Mutations in an antibody Fv designed against a DUF930 protein

The target is the DUF930 domain-containing protein of Chelatococcus reniformis.

Target sequence: MIRMAVLAMGVTLLGVAQAAAESHLDHVLKRLEPDSRFNQVCDMAAMAAIGKSEAGLRPDRAMLDAAGPVKRVGDTATGEGAVIRSKGHWYGLSFVCETTPDRMRVRSFDYKLLGEIPQSKWEELGLWR

Starting Fv, numbered sequentially along each chain: VH: EVKLEESGGGLVQPGGSMKLSCVASGFSFSNSYMNWVRQSPEKGLDWVAEIEIKLYDGVTHYAESVKGRFTISRDDSKNSVYLQMNNLRPEDTGIYYCTPTIVAMMYWGQGTLVTVSA VL: DVVMTQTPLSLPVSLGDQASISCRSSQSVLNKYGNNYLHWFLQKPGQSPKLLIYKASNRASGVPERFSGSGSGTDFTLKISRVEAEDLGVYFCSQDYQLPITFGGGTKLEIK

Predicted structure:
Amino acid sequence: MIRMAVLAMGVTLLGVAQAAAESHLDHVLKRLEPDSRFNQVCDMAAMAAIGKSEAGLRPDRAMLDAAGPVKRVGDTATGEGAVIRSKGHWYGLSFVCETTPDRMRVRSFDYKLLGEIPQSKWEELGLWR
Amino acid sequence: EVKLEESGGGLVQPGGSMKLSCVASGFSFSNSYMNWVRQSPEKGLDWVAEIEIKLYDGVTHYAESVKGRFTISRDDSKNSVYLQMNNLRPEDTGIYYCTPTIVAMMYWGQGTLVTVSA
Amino acid sequence: DVVMTQTPLSLPVSLGDQASISCRSSQSVLNKYGNNYLHWFLQKPGQSPKLLIYKASNRASGVPERFSGSGSGTDFTLKISRVEAEDLGVYFCSQDYQLPITFGGGTKLEIK
Repeated sequence: MIRMAVLAMGVTLLGVAQAAAESHLDHVLKRLEPDSRFNQVCDMAAMAAIGKSEAGLRPDRAMLDAAGPVKRVGDTATGEGAVIRSKGHWYGLSFVCETTPDRMRVRSFDYKLLGEIPQSKWEELGLWR
Repeated sequence: EVKLEESGGGLVQPGGSMKLSCVASGFSFSNSYMNWVRQSPEKGLDWVAEIEIKLYDGVTHYAESVKGRFTISRDDSKNSVYLQMNNLRPEDTGIYYCTPTIVAMMYWGQGTLVTVSA
Repeated sequence: DVVMTQTPLSLPVSLGDQASISCRSSQSVLNKYGNNYLHWFLQKPGQSPKLLIYKASNRASGVPERFSGSGSGTDFTLKISRVEAEDLGVYFCSQDYQLPITFGGGTKLEIK
């Protein structure tokens, strides 16, 4: 009886933990200013897309406006000066990011890698190791 | 150039099953939400299902009329989206399109015809 | 569900005429950031739908300037300044502000 109750609670706790994690992220995102929420979900999508598609890259930071302006029309943003950091190195990219109407999710993300940013340009762009 | 090619349609009896496939190229398939939309003369354009990207665990959404009977899925390694249709009804008859959500449903394939008739 | 209502159902025109098609949604499709999640499609005979206008007023790539979209919230209009033969077909509006995604019943643009 006790062992079966622990297993049932274990499965229930995994389901509750997943729901709580989604609710926590959504709760955090809902509190962000509109532009900050947009940038946050697009940064997450950039890191996920690049980490999935580019062998040897493990992005841990993205800034979509670091090396150039971001143009936003509707809830679509485009830019030529985005940067991501992977393993202590920075890489430039161009991108297109389209969010959902509530800016809680990205429903389309596309990019092109532009190459590694030389360390001599890091200070100018506000980049760090 | 973007290409979307639906396949797997045909004639099926009520209560039957069918699986549709769509192969895509020319856009970032794995980072785009994918949809199935159907069209019939009687009902016009009718959204069927949506699947999110892997970043959001591939969460799925369904029109109420197909919930519990249809399953959307994707295989990003094959640039493919699927629609498993079970317990088919005559009102499911139509041309089925796959379409990515980019700025809207920007690209549509040629469609595949599903006919559910006794 | 957001119900999309198009008028007219049929719009007979002569070539060179201006055409105007209305789409109304049963609730607002304007998000709190000022963007309307209302889109227009053209389906020519024997073809799949093609995107013309997205987010109320933005022309898709390759769409001629004679097409324009306007409106906000619940009331939207598609205008064609000079109808050409290749503009004939069925026009649909659609919203993707919330699920389920819904479409208007269509407006058939046809020659008198």

All structures and effects on binding described here are computed, and none has been tested by experiment.

Against the starting design, which is the first reference, heavy-chain Lys54→Glu likely wins on binding. This CDR-H2 lysine has no stable contact with the target, whereas glutamate forms a salt bridge with Lys52 in a target helix. The charge pairing appears to outweigh the loss of a hydrogen bond from heavy-chain Asn31 to the same lysine. This variant becomes the reference.

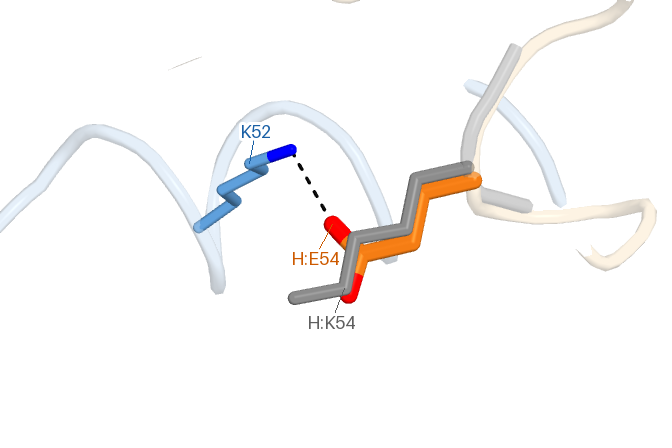
Heavy-chain Lys54→Glu, with the old side chain in gray, the new one in orange and target Lys52 in blue. Here and below, any dashes link polar atoms that lie close in one sampled model; the description keeps to bonds found in a majority of the models.

Calculations indicate that heavy-chain Thr101→Val and light-chain Tyr37→Phe together strongly disfavor complex formation. In CDR-H3, valine keeps the contact with target Arg107 and adds a backbone hydrogen bond to Ser108. In CDR-L1, phenylalanine still rests against target Asp75 and Pro101 but lacks the hydroxyl that bonds to Asp75. That loss is a plausible cause, although this variant cannot separate the two mutations. Neither is kept.

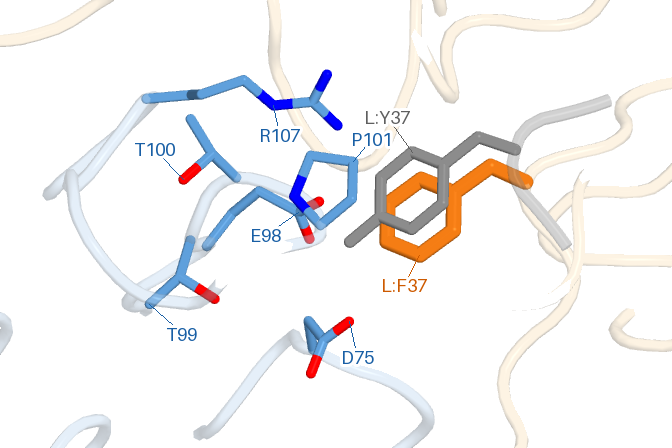
Light-chain Tyr37→Phe, with target residues including Asp75 and Pro101.

When heavy-chain Leu55→Ile is introduced, predicted affinity falls. This CDR-H2 leucine lies against Ala45 and Ala48 of the target helix, while isoleucine reaches only Ala48. Branching closer to the backbone probably fits these small residues less well, and leucine stays.

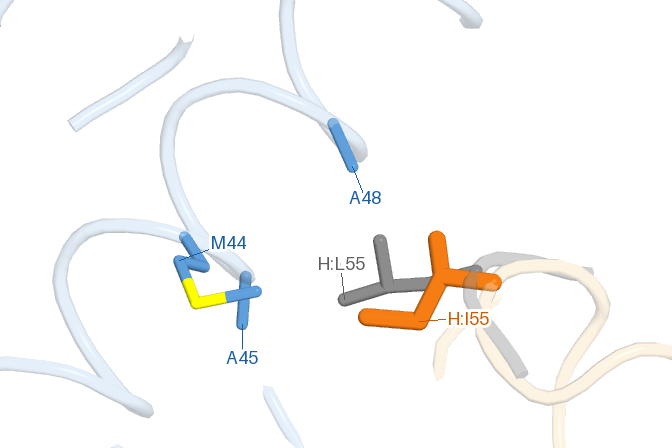
Heavy-chain Leu55→Ile, with target Met44, Ala45 and Ala48.

Compared with the reference, the variant carrying light-chain Asn31→Arg shows a large loss of computed affinity. The CDR-L1 asparagine forms hydrogen bonds with target Asp75 and the backbone of Pro101; arginine merely leans on Pro101. Nearby, light-chain Tyr33 loses its hydrogen bond to target Arg37. A short, well-placed amide seems to suit Asp75 better here than a long side chain of opposite charge, and the reference is unchanged.

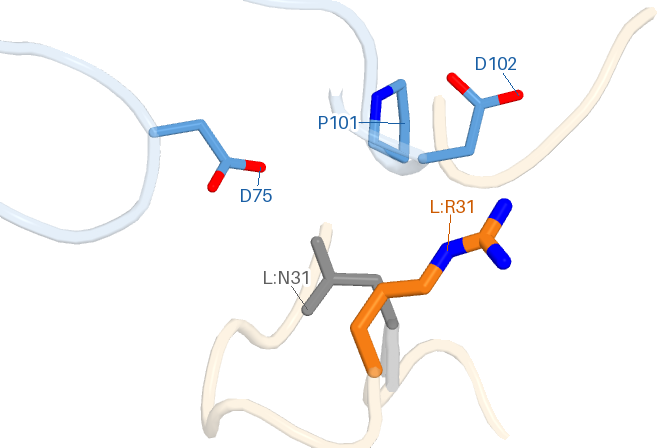
Light-chain Asn31→Arg, with target Asp75, Pro101 and Asp102.

Light-chain Tyr97→Ser is predicted to lose heavily to the reference on binding. The CDR-L3 tyrosine sits against target Pro101, which serine only grazes. Aromatic rings pair well with proline, so the lost surface probably explains the result. Tyrosine is retained.

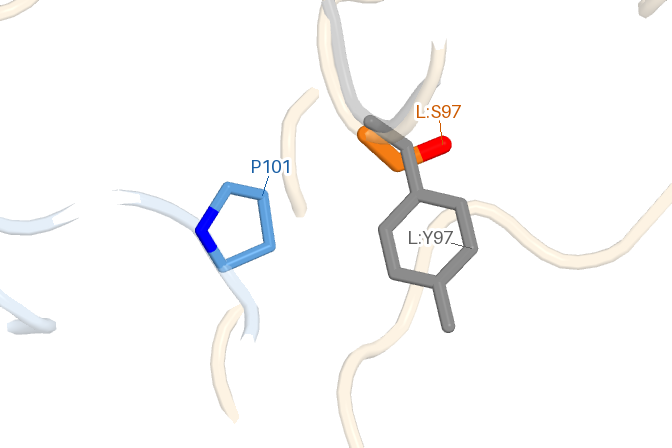
Light-chain Tyr97→Ser, with target Pro101.

In the calculations, light-chain Tyr37→Leu strongly disfavors complex formation. Leucine has neither the ring that meets target Asp75 and Pro101 nor the hydroxyl that bonds to Asp75. The variant cannot be placed reliably on the target, so this explanation rests on the tyrosine's contacts alone. The mutation is discarded.

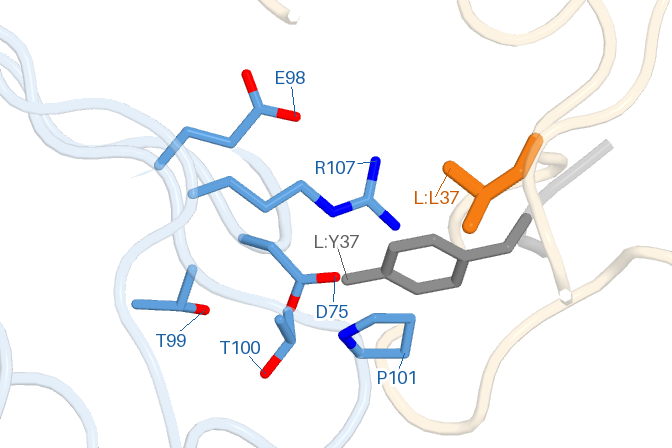
Light-chain Tyr37→Leu, with target residues including Asp75 and Pro101.

With heavy-chain Tyr56→Trp in the binder, predicted affinity holds. Both CDR-H2 residues contact target Arg105 and Val106 and form a hydrogen bond to the Val106 backbone. The larger indole also reaches target Met44, without evident benefit, so the reference keeps tyrosine.

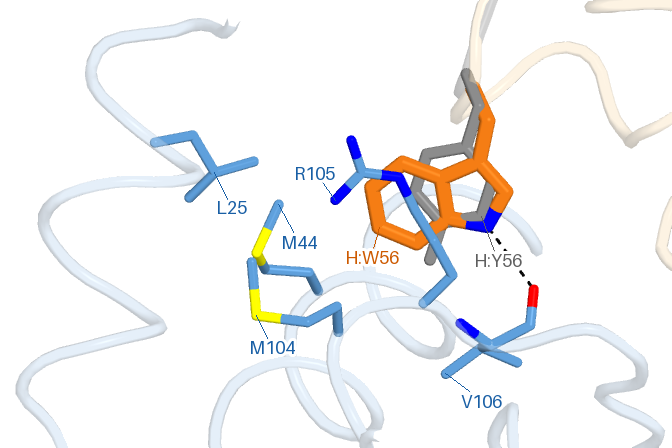
Heavy-chain Tyr56→Trp, with target residues including Met44, Arg105 and Val106.

Relative to the reference, the variant with heavy-chain Tyr33→Lys shows a large drop in predicted affinity. This CDR-H1 tyrosine lies along target Val106 and Arg107, and its backbone bonds to that of Arg107. The lysine variant yields no dependable bound structure, but replacing a ring with a positive charge beside an arginine is plausibly unfavorable. It is not carried forward.

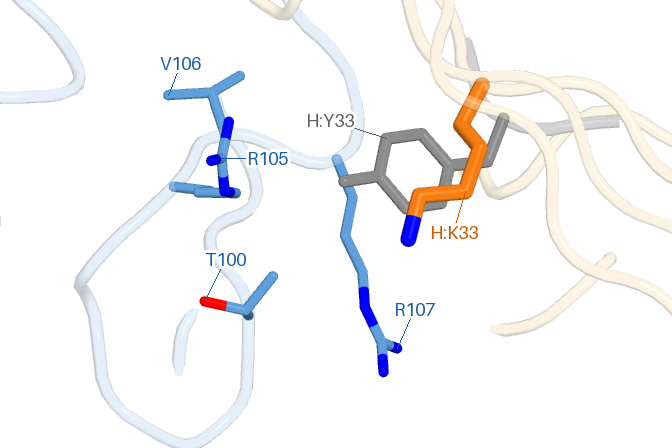
Heavy-chain Tyr33→Lys, with target Thr100, Arg105, Val106 and Arg107.

Against the reference, light-chain Tyr37→Asp is expected to lose on binding by a wide margin. Aspartate still touches target Pro101, but it puts a negative charge beside Asp75 in place of a hydrogen bond. Light-chain Asn31 also loses its bond to Asp75. Repulsion probably disturbs this polar cluster, and tyrosine again stays.

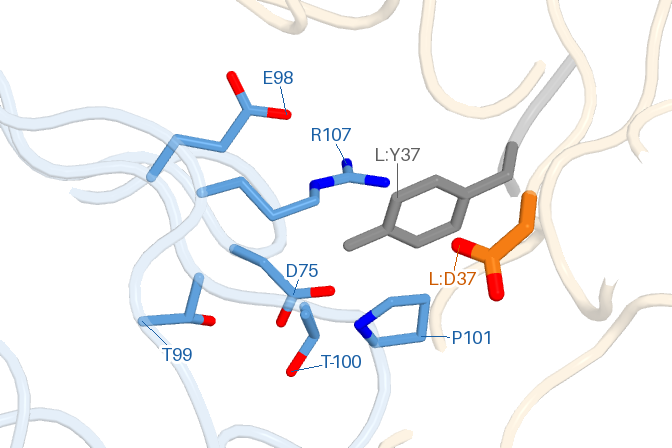
Light-chain Tyr37→Asp, with target residues including Asp75, Glu98 and Pro101.

Modeling indicates that heavy-chain Ser28→Leu disfavors complex formation. Leucine keeps this CDR-H1 position in contact with target Asp110 and reaches Tyr111, but it gives up the serine's hydrogen bond to the backbone of target Phe109. Heavy-chain Tyr33 also loses contact with target Val106. The added nonpolar surface apparently fails to compensate, and serine is kept.

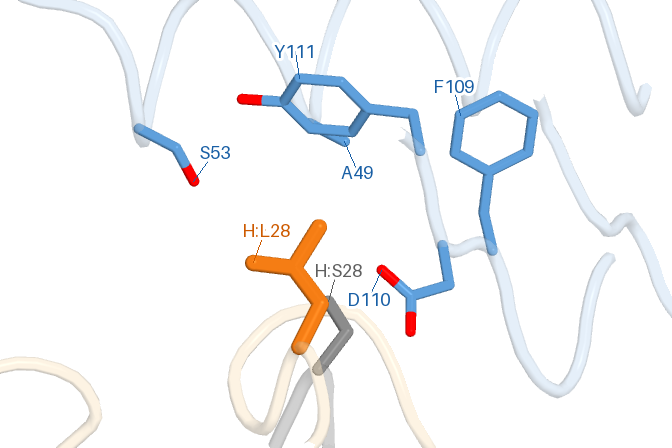
Heavy-chain Ser28→Leu, with target residues including Phe109, Asp110 and Tyr111.

When heavy-chain Ser32→Val and Ala104→Gly are introduced together, predicted affinity rises. In CDR-H1, valine replaces a hydrogen bond to target Ser108 with close packing, while CDR-H3 position 104 has no lasting target contact as either residue. Its neighbor, heavy-chain Val103, gains a backbone hydrogen bond to target Glu98, perhaps because glycine lets the loop adjust. Meanwhile, heavy-chain Ser28 loses its bond to target Phe109, and heavy-chain Ile102 its contact with target Ser108. Neither mutation can be credited alone, and both enter the new reference.

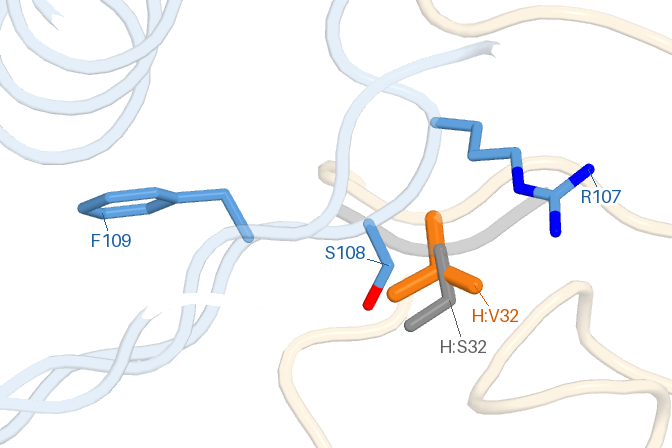
Heavy-chain Ser32→Val, with target Arg107, Ser108 and Phe109.

Compared with this reference, the variant carrying heavy-chain Tyr33→Phe shows essentially no change in computed affinity. Phenylalanine preserves the contact and backbone hydrogen bond with target Arg107 and also meets Arg105 and Val106. Taken with the lysine variant, this suggests that the ring matters more than the hydroxyl. Tyrosine remains in place.

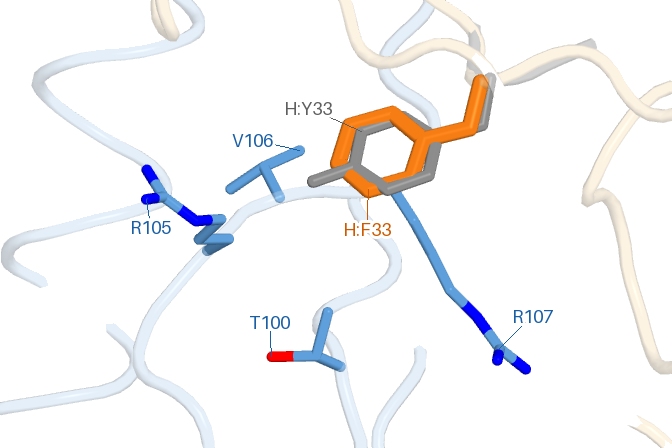
Heavy-chain Tyr33→Phe, with target Thr100, Arg105, Val106 and Arg107.

Heavy-chain Thr101→Phe is predicted to lose to the reference on binding. Threonine fits against target Arg107, whereas phenylalanine, despite its size, makes only marginal contact. The ring may be too bulky to occupy the same space, and the mutation is dropped.

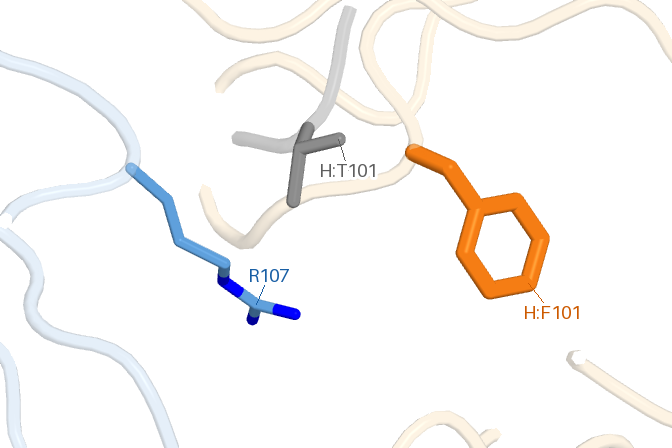
Heavy-chain Thr101→Phe, with target Arg107.

Calculations indicate that light-chain Lys55→Tyr favors complex formation. The CDR-L2 lysine forms a salt bridge with target Glu98 but also lies near the positive Arg107. Tyrosine instead covers target Val73 and Gly74 and forms hydrogen bonds with Thr76 and the Asp75 backbone. Light-chain Asn35 also gains a bond to the backbone of target Gly74. These contacts and the relief of repulsion appear to outweigh the lost salt bridge, and the variant becomes the reference.

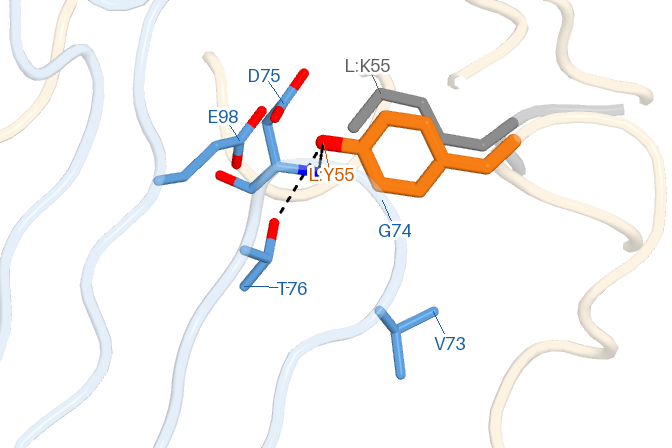
Light-chain Lys55→Tyr, with target Val73, Gly74, Asp75, Thr76 and Glu98.

The best design overall combines heavy-chain Lys54→Glu, Ser32→Val and Ala104→Gly with light-chain Lys55→Tyr. Its interface is modeled with confidence, and it is predicted to bind far better than the starting design.

Final Fv: VH: EVKLEESGGGLVQPGGSMKLSCVASGFSFSNVYMNWVRQSPEKGLDWVAEIEIELYDGVTHYAESVKGRFTISRDDSKNSVYLQMNNLRPEDTGIYYCTPTIVGMMYWGQGTLVTVSA VL: DVVMTQTPLSLPVSLGDQASISCRSSQSVLNKYGNNYLHWFLQKPGQSPKLLIYYASNRASGVPERFSGSGSGTDFTLKISRVEAEDLGVYFCSQDYQLPITFGGGTKLEIK

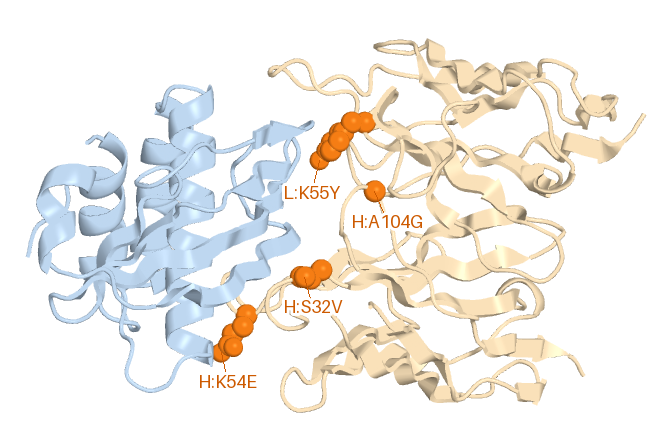
The final complex, with the target in pale blue, the binder in pale orange and the side chains that differ from the start as orange spheres.

On the light chain, the predictions favor neutral hydrogen-bond donors around target Asp75 and aromatic rings against Pro101, supplied by the binder's Asn31, Asn35, Tyr37 and Tyr97. Light-chain Tyr55 extends this surface over target Val73 to Thr76. On the heavy chain, they favor aromatic residues at positions 33 and 56 along target Arg105 to Arg107, leucine at 55 against the helix alanines, and glutamate at 54 opposite target Lys52. Heavy-chain Val32 and Gly104 are supported only as a pair.

The predictions argue against placing an acid at light-chain 37 beside target Asp75, or lysine near target Arg107. They also disfavor a long side chain at light-chain 31, a small one at light-chain 97, and bulky nonpolar replacements for heavy-chain Ser28 and Thr101.